# Reading a CDR-H3 loop against a ubiquitin-like target

At the centre of this site sits one of the smallest side chains in biology: an alanine on a helix of the target, touched by several residues of a single antibody loop. Beside it runs a strand that the same loop follows with backbone hydrogen bonds. The target is a multi-ubiquitin domain-containing protein from Natronococcus, and the binder is an antibody Fv made of a VH and a VL.

Target sequence: MPQSVIVNGEEILVGENTTITVLRKAAGISDETIAFYQTDNDVVRLLQDDDVITEQVPEGATIEFHPGQIGLRSEDHSNDTRR

Starting design: VH: QVQLVQSGAEVKKPGSSVKVSCKASGGSLNQFDVSWVRQAPGQGLEWMGWIRPVTGTTNYAQKFQGRVIITADESSNTAYMELNSLKSEDTAVYYCAKLPFPRKVLGVIFTPSENNIWGQGTMVTVSS VL: DIVLTQTPLSLPVSLGDQASISCRSSQSLLNSDGNTYFHWYLQKPGQSPKLLIYKVSNRFSGVPDRFSGSGSGTDFTLKISRVEAEDLGVYFCSQVDESLRVTFGAGTKLELK

In silico complex, binder last:
Amino acid sequence: MPQSVIVNGEEILVGENTTITVLRKAAGISDETIAFYQTDNDVVRLLQDDDVITEQVPEGATIEFHPGQIGLRSEDHSNDTRR
Amino acid sequence: QVQLVQSGAEVKKPGSSVKVSCKASGGSLNQFDVSWVRQAPGQGLEWMGWIRPVTGTTNYAQKFQGRVIITADESSNTAYMELNSLKSEDTAVYYCAKLPFPRKVLGVIFTPSENNIWGQGTMVTVSS
Amino acid sequence: DIVLTQTPLSLPVSLGDQASISCRSSQSLLNSDGNTYFHWYLQKPGQSPKLLIYKVSNRFSGVPDRFSGSGSGTDFTLKISRVEAEDLGVYFCSQVDESLRVTFGAGTKLELK
């Protein structure tokens, strides 16, 4: 089933196998930016280009793309490599 | 916020061509489709076509098919509308705009945006 | 192409009046995805058009709640519950069809009596 996320202030629907790479191409977003979303606890989760959005990102989350780090160090000590 | 800034007014003779530019600032032109809409003096709005810069795809209104060429240049973040074989009836203000409509690209569905953006308009006068 | 017919073409009002503008399409605007991509714009003199209502009834950001849109299929209505001076101008309806082609109504001029 398609998942809703927010990108550049717009709601979009992504499919089951849509990666960050595909999202960048569809939305015209540079691969030189850093992709991330914030959890409900204000923890920043970085997203890799091969991450599948429906597997890694909650329904309705805002995915952001920035040229560099801006307040992105709010993660706790857990590393995780979610992928 | 993205803003669209258009080139200045032009005066043209019948039979010539005009190319109006539409530069985006505050965001990439690749993030949305750019429509061109014209308005003759005292008249309503007339959609001419759009370009999807991310794929280069265009869609033209039937009335303008064959006379209009809409392009986009990623390096300058600018869209262009060229109208050929000008007639006096082509005298109008020409707008570029992000209009609210759905689009699907690479299986990703973009719903109509709350964000609606129009350039300031470019007056093109066709007279001898 | 889908034709949108607005009525009336001119609507004289006094400030504080209710106003109602109709737009009728030549065919149903219900898309196969279940949505209706029908919109209202206001153009004030010397300005670009501005979106008021999108997808029939959703107010665009910053649009006062005295504006409301309704309708389905072929018949659509914009209502202003109490006209203010800044509401004067030309109102256009618009639609986006399944091929992503756009048409506009001819406009309704809201003006003082």

Residues are numbered sequentially along each chain, not by an antibody scheme. Every structure and every binding outcome here was computed; nothing was measured.

The alanine is the target's A26. In the starting model, V105, L106, V108 and F110 of the VH CDR-H3 all pack against it, and F110 also reaches I12 and A27. I109 pairs backbone to backbone with the target's L13, T111 bonds to E11, and K98 and S113 meet the acidic E10. Each step below changes the working design, the best version so far.

## The hydrophobic stretch of CDR-H3

Step 1 combines three VH mutations, V108F, F110Y and S113T. Predicted affinity for this variant goes down relative to the starting design, which remains the working design. V108 packs on I12 and A26, F110 on I12, A26 and A27, and S113 hydrogen-bonds to E10. The model no longer places any of the three with confidence. Extra bulk at 108 and a polar hydroxyl at 110 may both suit this greasy surface poorly, but the step cannot separate them.

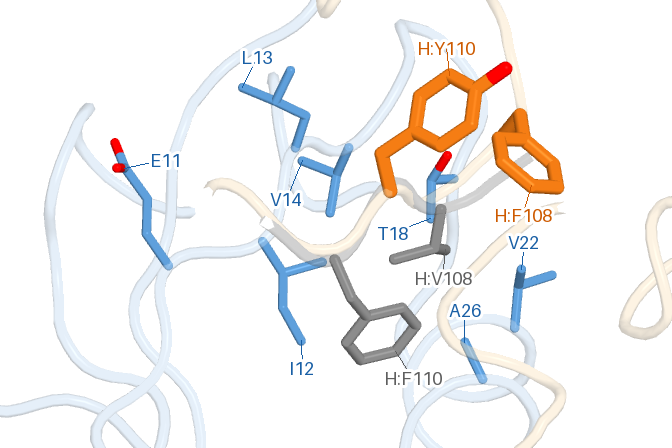
VH V108F and F110Y in close-up, old side chains gray and new ones orange, with target residues including I12, L13 and A26 in blue. These views use one predicted model apiece and draw its polar contacts as dashes; a bond that most other predictions lack is treated as absent in the text.

Step 2 pairs VH I109R with F110H. The outcome of the pair for engagement of the target is a predicted loss, so the working design is unchanged. I109 packs on L13 as well as sharing the backbone bond, and F110 covers I12, A26 and A27. Neither replacement gets a reliable position. Both are more polar than what they replace, a likely handicap among hydrophobic neighbours.

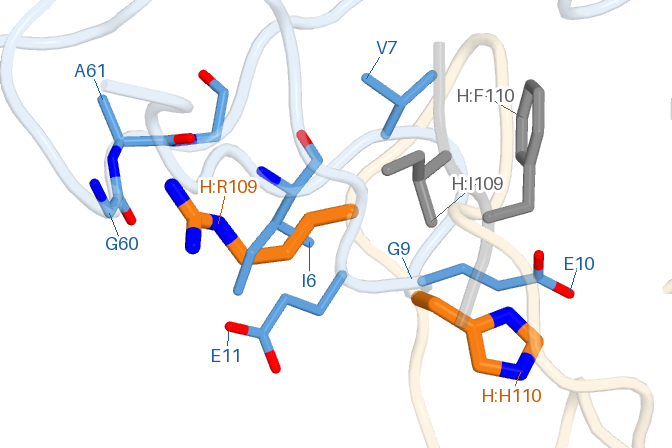
VH I109R and F110H laid onto the earlier design's pose, with target residues including E10 and E11 drawn.

Step 3 changes three VH positions, with K98F, R103K and L106Y. Introducing them into the binder lowers its predicted affinity for the target, and they are dropped. K98 forms a salt bridge with E10, L106 packs on K25 and A26, and R103 only grazes A26. The new contacts are all uncertain. K98F does remove a positive charge facing an acid, which may contribute.

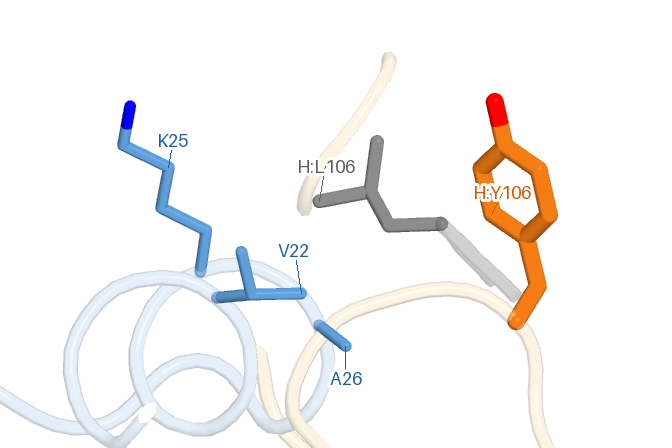
VH L106Y laid onto the earlier design's pose, with the target's V22, K25 and A26.

## CDR-L3 in the light chain

Step 4 moves to VL with a single mutation, L100P. Compared with the working design, it is predicted to enhance affinity for the target, and it is carried forward. Position 100 has no lasting contact with the target before or after the change, so the contacts do not explain the gain.

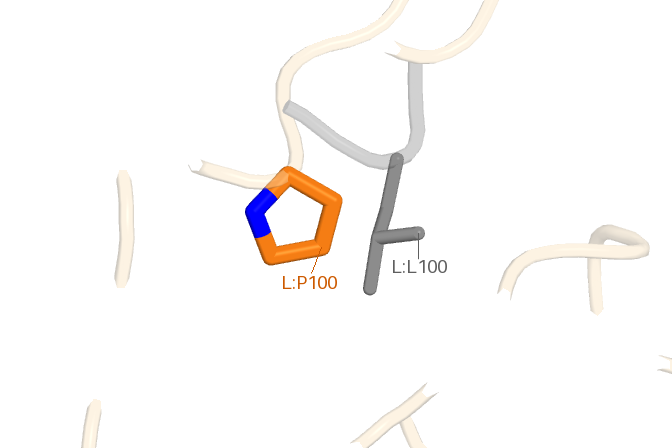
VL L100P in close-up, with no target residue near enough to be drawn.

## CDR-H1 and the strand-pairing residue

Step 5 joins VH Q31V, in CDR-H1, to F110G. Predicted affinity for this variant goes down sharply against the working design, which stays in place. Q31 makes only light contact with A27 and G28, while F110 packs on I12, A26 and A27. Neither new residue is placed securely. Glycine has no side chain to cover those three residues, a plausible reason for the fall.

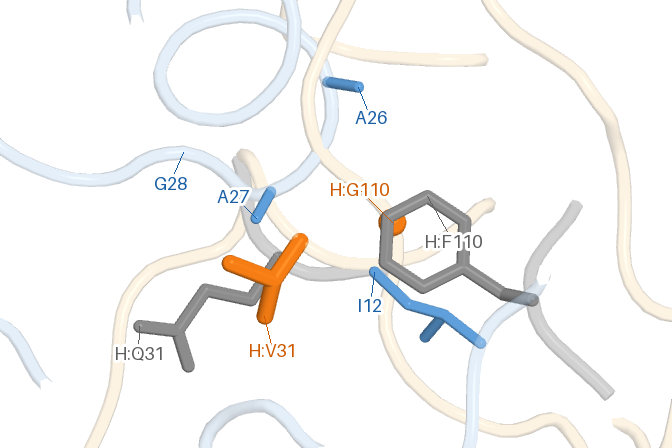
VH Q31V and F110G laid onto the earlier design's pose, with the target's I12, A26, A27 and G28.

Step 6 tests VH N30V with I109K. The outcome for engagement of the target is a large predicted loss, and the working design holds. N30 touches A27 and G28 lightly, and I109 pairs with the backbone of L13. The model is unsure of both replacements. A charged lysine for a greasy isoleucine is one possible cause, though N30V could also matter.

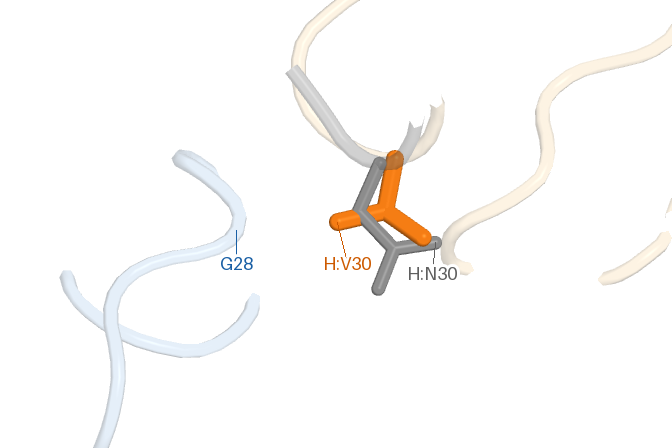
VH N30V laid onto the earlier design's pose, with the target's G28.

Step 7 is VH I109E alone. Introducing it into the binder lowers its predicted affinity for the target by a wide margin, and it is not kept. Here the loss belongs to position 109 itself. The pairing with L13 is no longer confidently modelled. Glutamate swaps a hydrophobic side chain for a charged one, and its negative charge would sit near the target's own acids, E10 and E11.

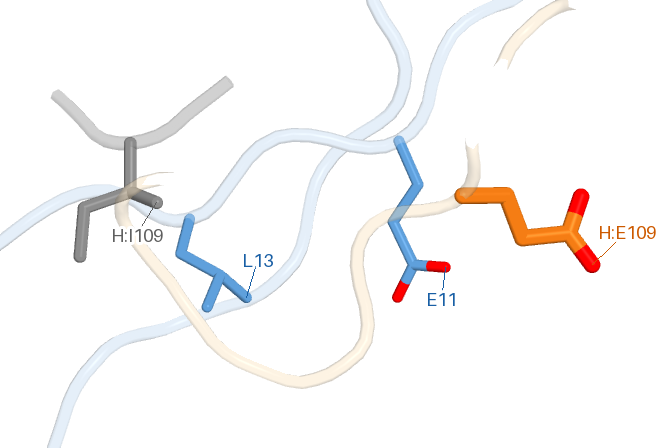
VH I109E laid onto the earlier design's pose, with the target's E11 and L13.

## The loop over the helix

Step 8 combines VH R103S and L106F. Compared with the working design, the pair is predicted to reduce affinity for the target greatly, so neither is adopted. R103 brushes A26, and L106 packs on K25 and A26. Neither contact can be counted on afterwards. Phenylalanine is still hydrophobic, so its different shape and size may be the problem, if L106F is to blame at all.

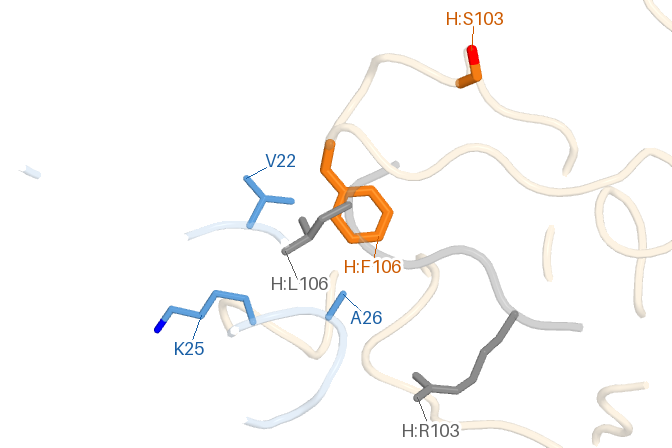
VH R103S and L106F in close-up, with the target's V22, K25 and A26.

Step 9 takes VH G107T with V108N. Predicted affinity for this variant goes down by a large amount, and the working design remains. G107 lies lightly against L13 and G15, while V108 packs on I12 and A26. Neither new side chain has a trustworthy placement. Asparagine puts a polar group where valine met hydrophobic residues, which probably does not help.

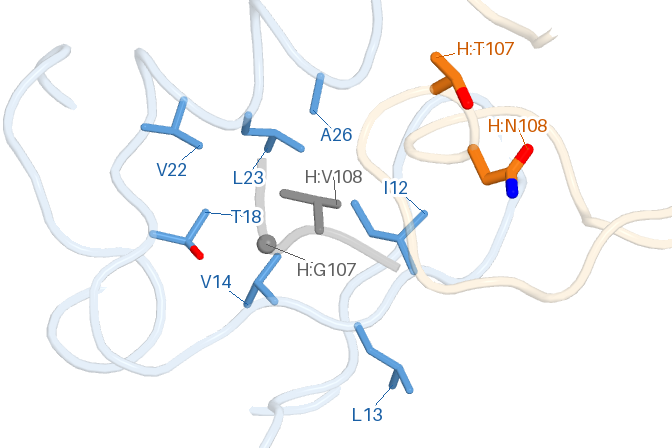
VH G107T and V108N laid onto the earlier design's pose, with target residues including I12, L13 and A26.

Step 10 brings VH N30Y together with V54W, in CDR-H2. The outcome for engagement of the target is another large predicted loss, and the working design is kept. N30 skims A27 and G28, and V54 skims K25 and A26. Both replacements are much bulkier and neither is modelled reliably; crowding is a reasonable guess.

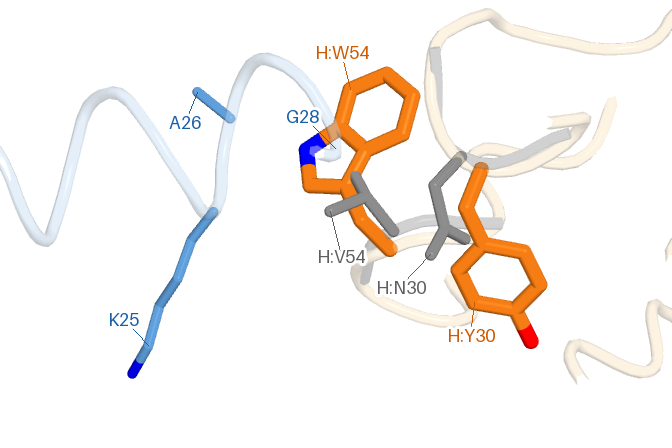
VH N30Y and V54W laid onto the earlier design's pose, with the target's K25, A26 and G28.

## The aromatic at 110

Step 11 groups VH G107T, F110W and S113L. Introducing them into the binder lowers its predicted affinity for the target severely, and all three are set aside. G107 barely meets L13 and G15, F110 packs on I12, A26 and A27, and S113 hydrogen-bonds to E10. None of these contacts is dependable in the variant. S113L removes the hydroxyl facing E10, one possible cost among three changes.

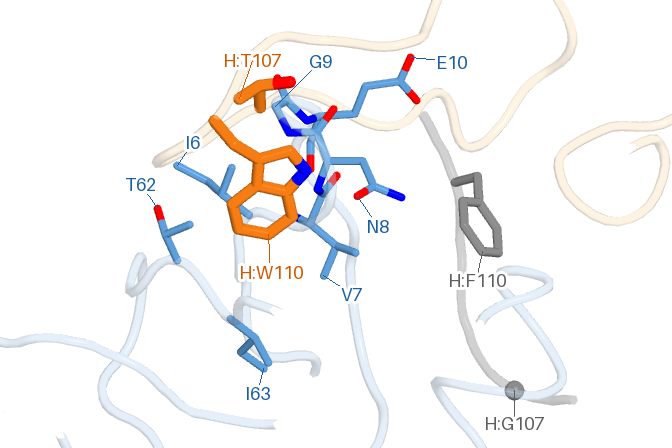
VH G107T and F110W laid onto the earlier design's pose, with target residues including N8 and E10.

Step 12 is VH F110M alone. Compared with the working design, it is predicted to reduce affinity for the target strongly, and it goes no further. The phenylalanine's packing on I12, A26 and A27 gives way to an uncertain pose. Methionine is hydrophobic but has no ring, so greasiness alone does not seem to be enough here.

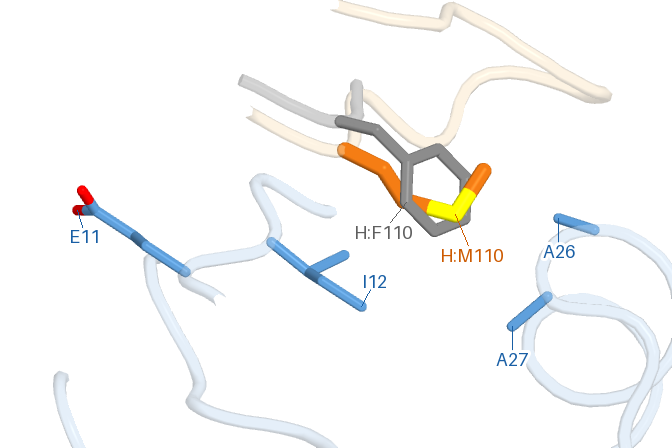
VH F110M in close-up, with the target's E11, I12, A26 and A27.

## The A26 contact and the E10 edge

Step 13 combines VH F101Y, VH V105I and VL N31H. Predicted affinity for this variant goes up by a large amount against the working design, and all three mutations are carried forward. Positions 101 and VL 31 have no steady target contact before or after. V105 packs on A26, and I105 still does. Isoleucine's slightly larger hydrophobic side chain may help, but the step does not show which mutation deserves the credit.

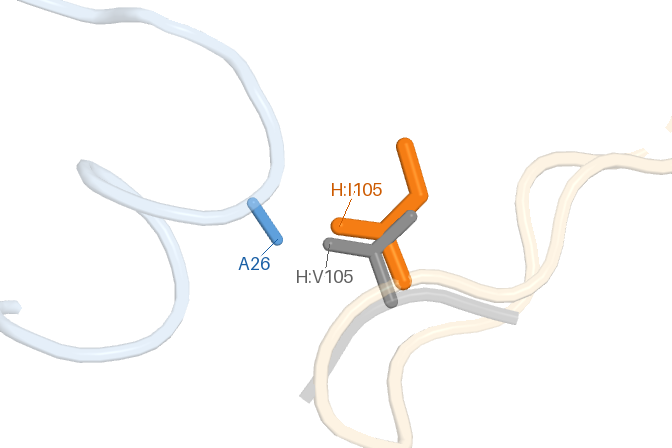
VH V105I in close-up, with the target's A26.

Step 14 changes VH K98N, I105M and I109V. The outcome for engagement of the target is a large predicted loss, and the working design stays as it was. The K98 salt bridge with E10, the I105 packing on A26 and the I109 pairing with L13 all lose their confident placement. K98N gives up a positive charge opposite an acid, but the hydrophobic swaps may weigh as much.

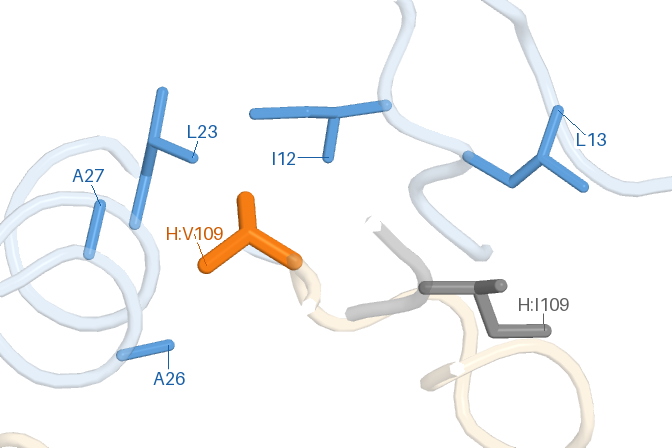
VH I109V in close-up, with target residues including I12, L13 and A26.

Step 15 pairs VH K98R with P112A. Introducing them into the binder raises its predicted affinity for the target, and both are carried forward. R98 loses the salt bridge and has no steady contact, while A112 gains a backbone hydrogen bond to E10 and packs on it. Around them, F110 now packs on E10, and T111 adds a backbone bond to E10 and packing on L13, while S113 lets go of E10. Replacing proline's rigid ring may free the backbone to meet E10, though K98R changed too.

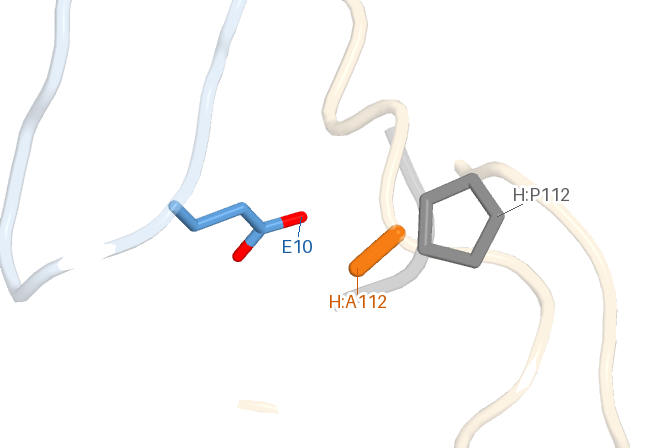
VH P112A in close-up, with the target's E10.

The final design carries VL L100P and N31H with VH F101Y, V105I, K98R and P112A, and is predicted to bind far better than the start.

Final design: VH: QVQLVQSGAEVKKPGSSVKVSCKASGGSLNQFDVSWVRQAPGQGLEWMGWIRPVTGTTNYAQKFQGRVIITADESSNTAYMELNSLKSEDTAVYYCARLPYPRKILGVIFTASENNIWGQGTMVTVSS VL: DIVLTQTPLSLPVSLGDQASISCRSSQSLLHSDGNTYFHWYLQKPGQSPKLLIYKVSNRFSGVPDRFSGSGSGTDFTLKISRVEAEDLGVYFCSQVDESPRVTFGAGTKLELK

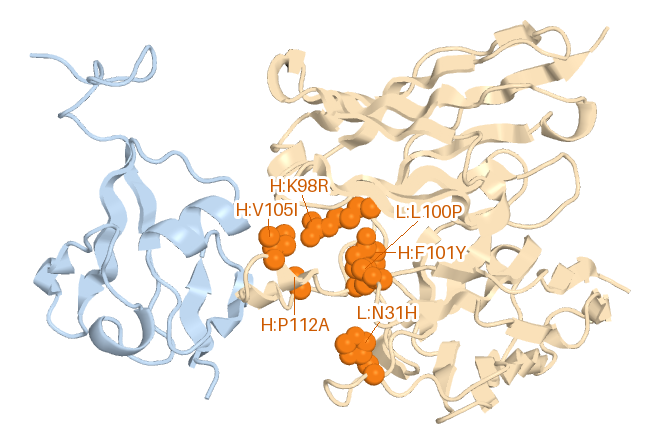
The whole final complex, target pale blue and binder pale orange, with the side chains that differ from the start as orange spheres.

## What this target wants from a binder

The predictions favor a CDR-H3 that lays hydrophobic side chains over A26 and I12 while its backbone follows the strand from E10 to L13. Position 110 is best left as phenylalanine: five replacements lost, and methionine did so alone. Position 109 favors isoleucine. Glutamate lost there by itself, while arginine, lysine and valine lost in company, so charge looks unwelcome and even a close hydrophobic relative is doubtful.

Leucine at 106 and valine at 108 are the safest choices, though every alternative was tested alongside other changes. At 105, isoleucine was part of a gain and methionine part of a loss. Near E10, the best design relies on backbone contacts from 111 and 112, with alanine at 112. Arginine at 98 keeps the positive charge but makes no steady contact, so its own value remains open.

What to avoid, on this evidence, is charge at 109 and loss of the ring at 110. More tentatively, the predictions also advise against polar groups at 108, added bulk at 107 and changes to N30 in CDR-H1. The light chain changes came with gains that the contacts cannot explain, so they are worth keeping but offer no rule.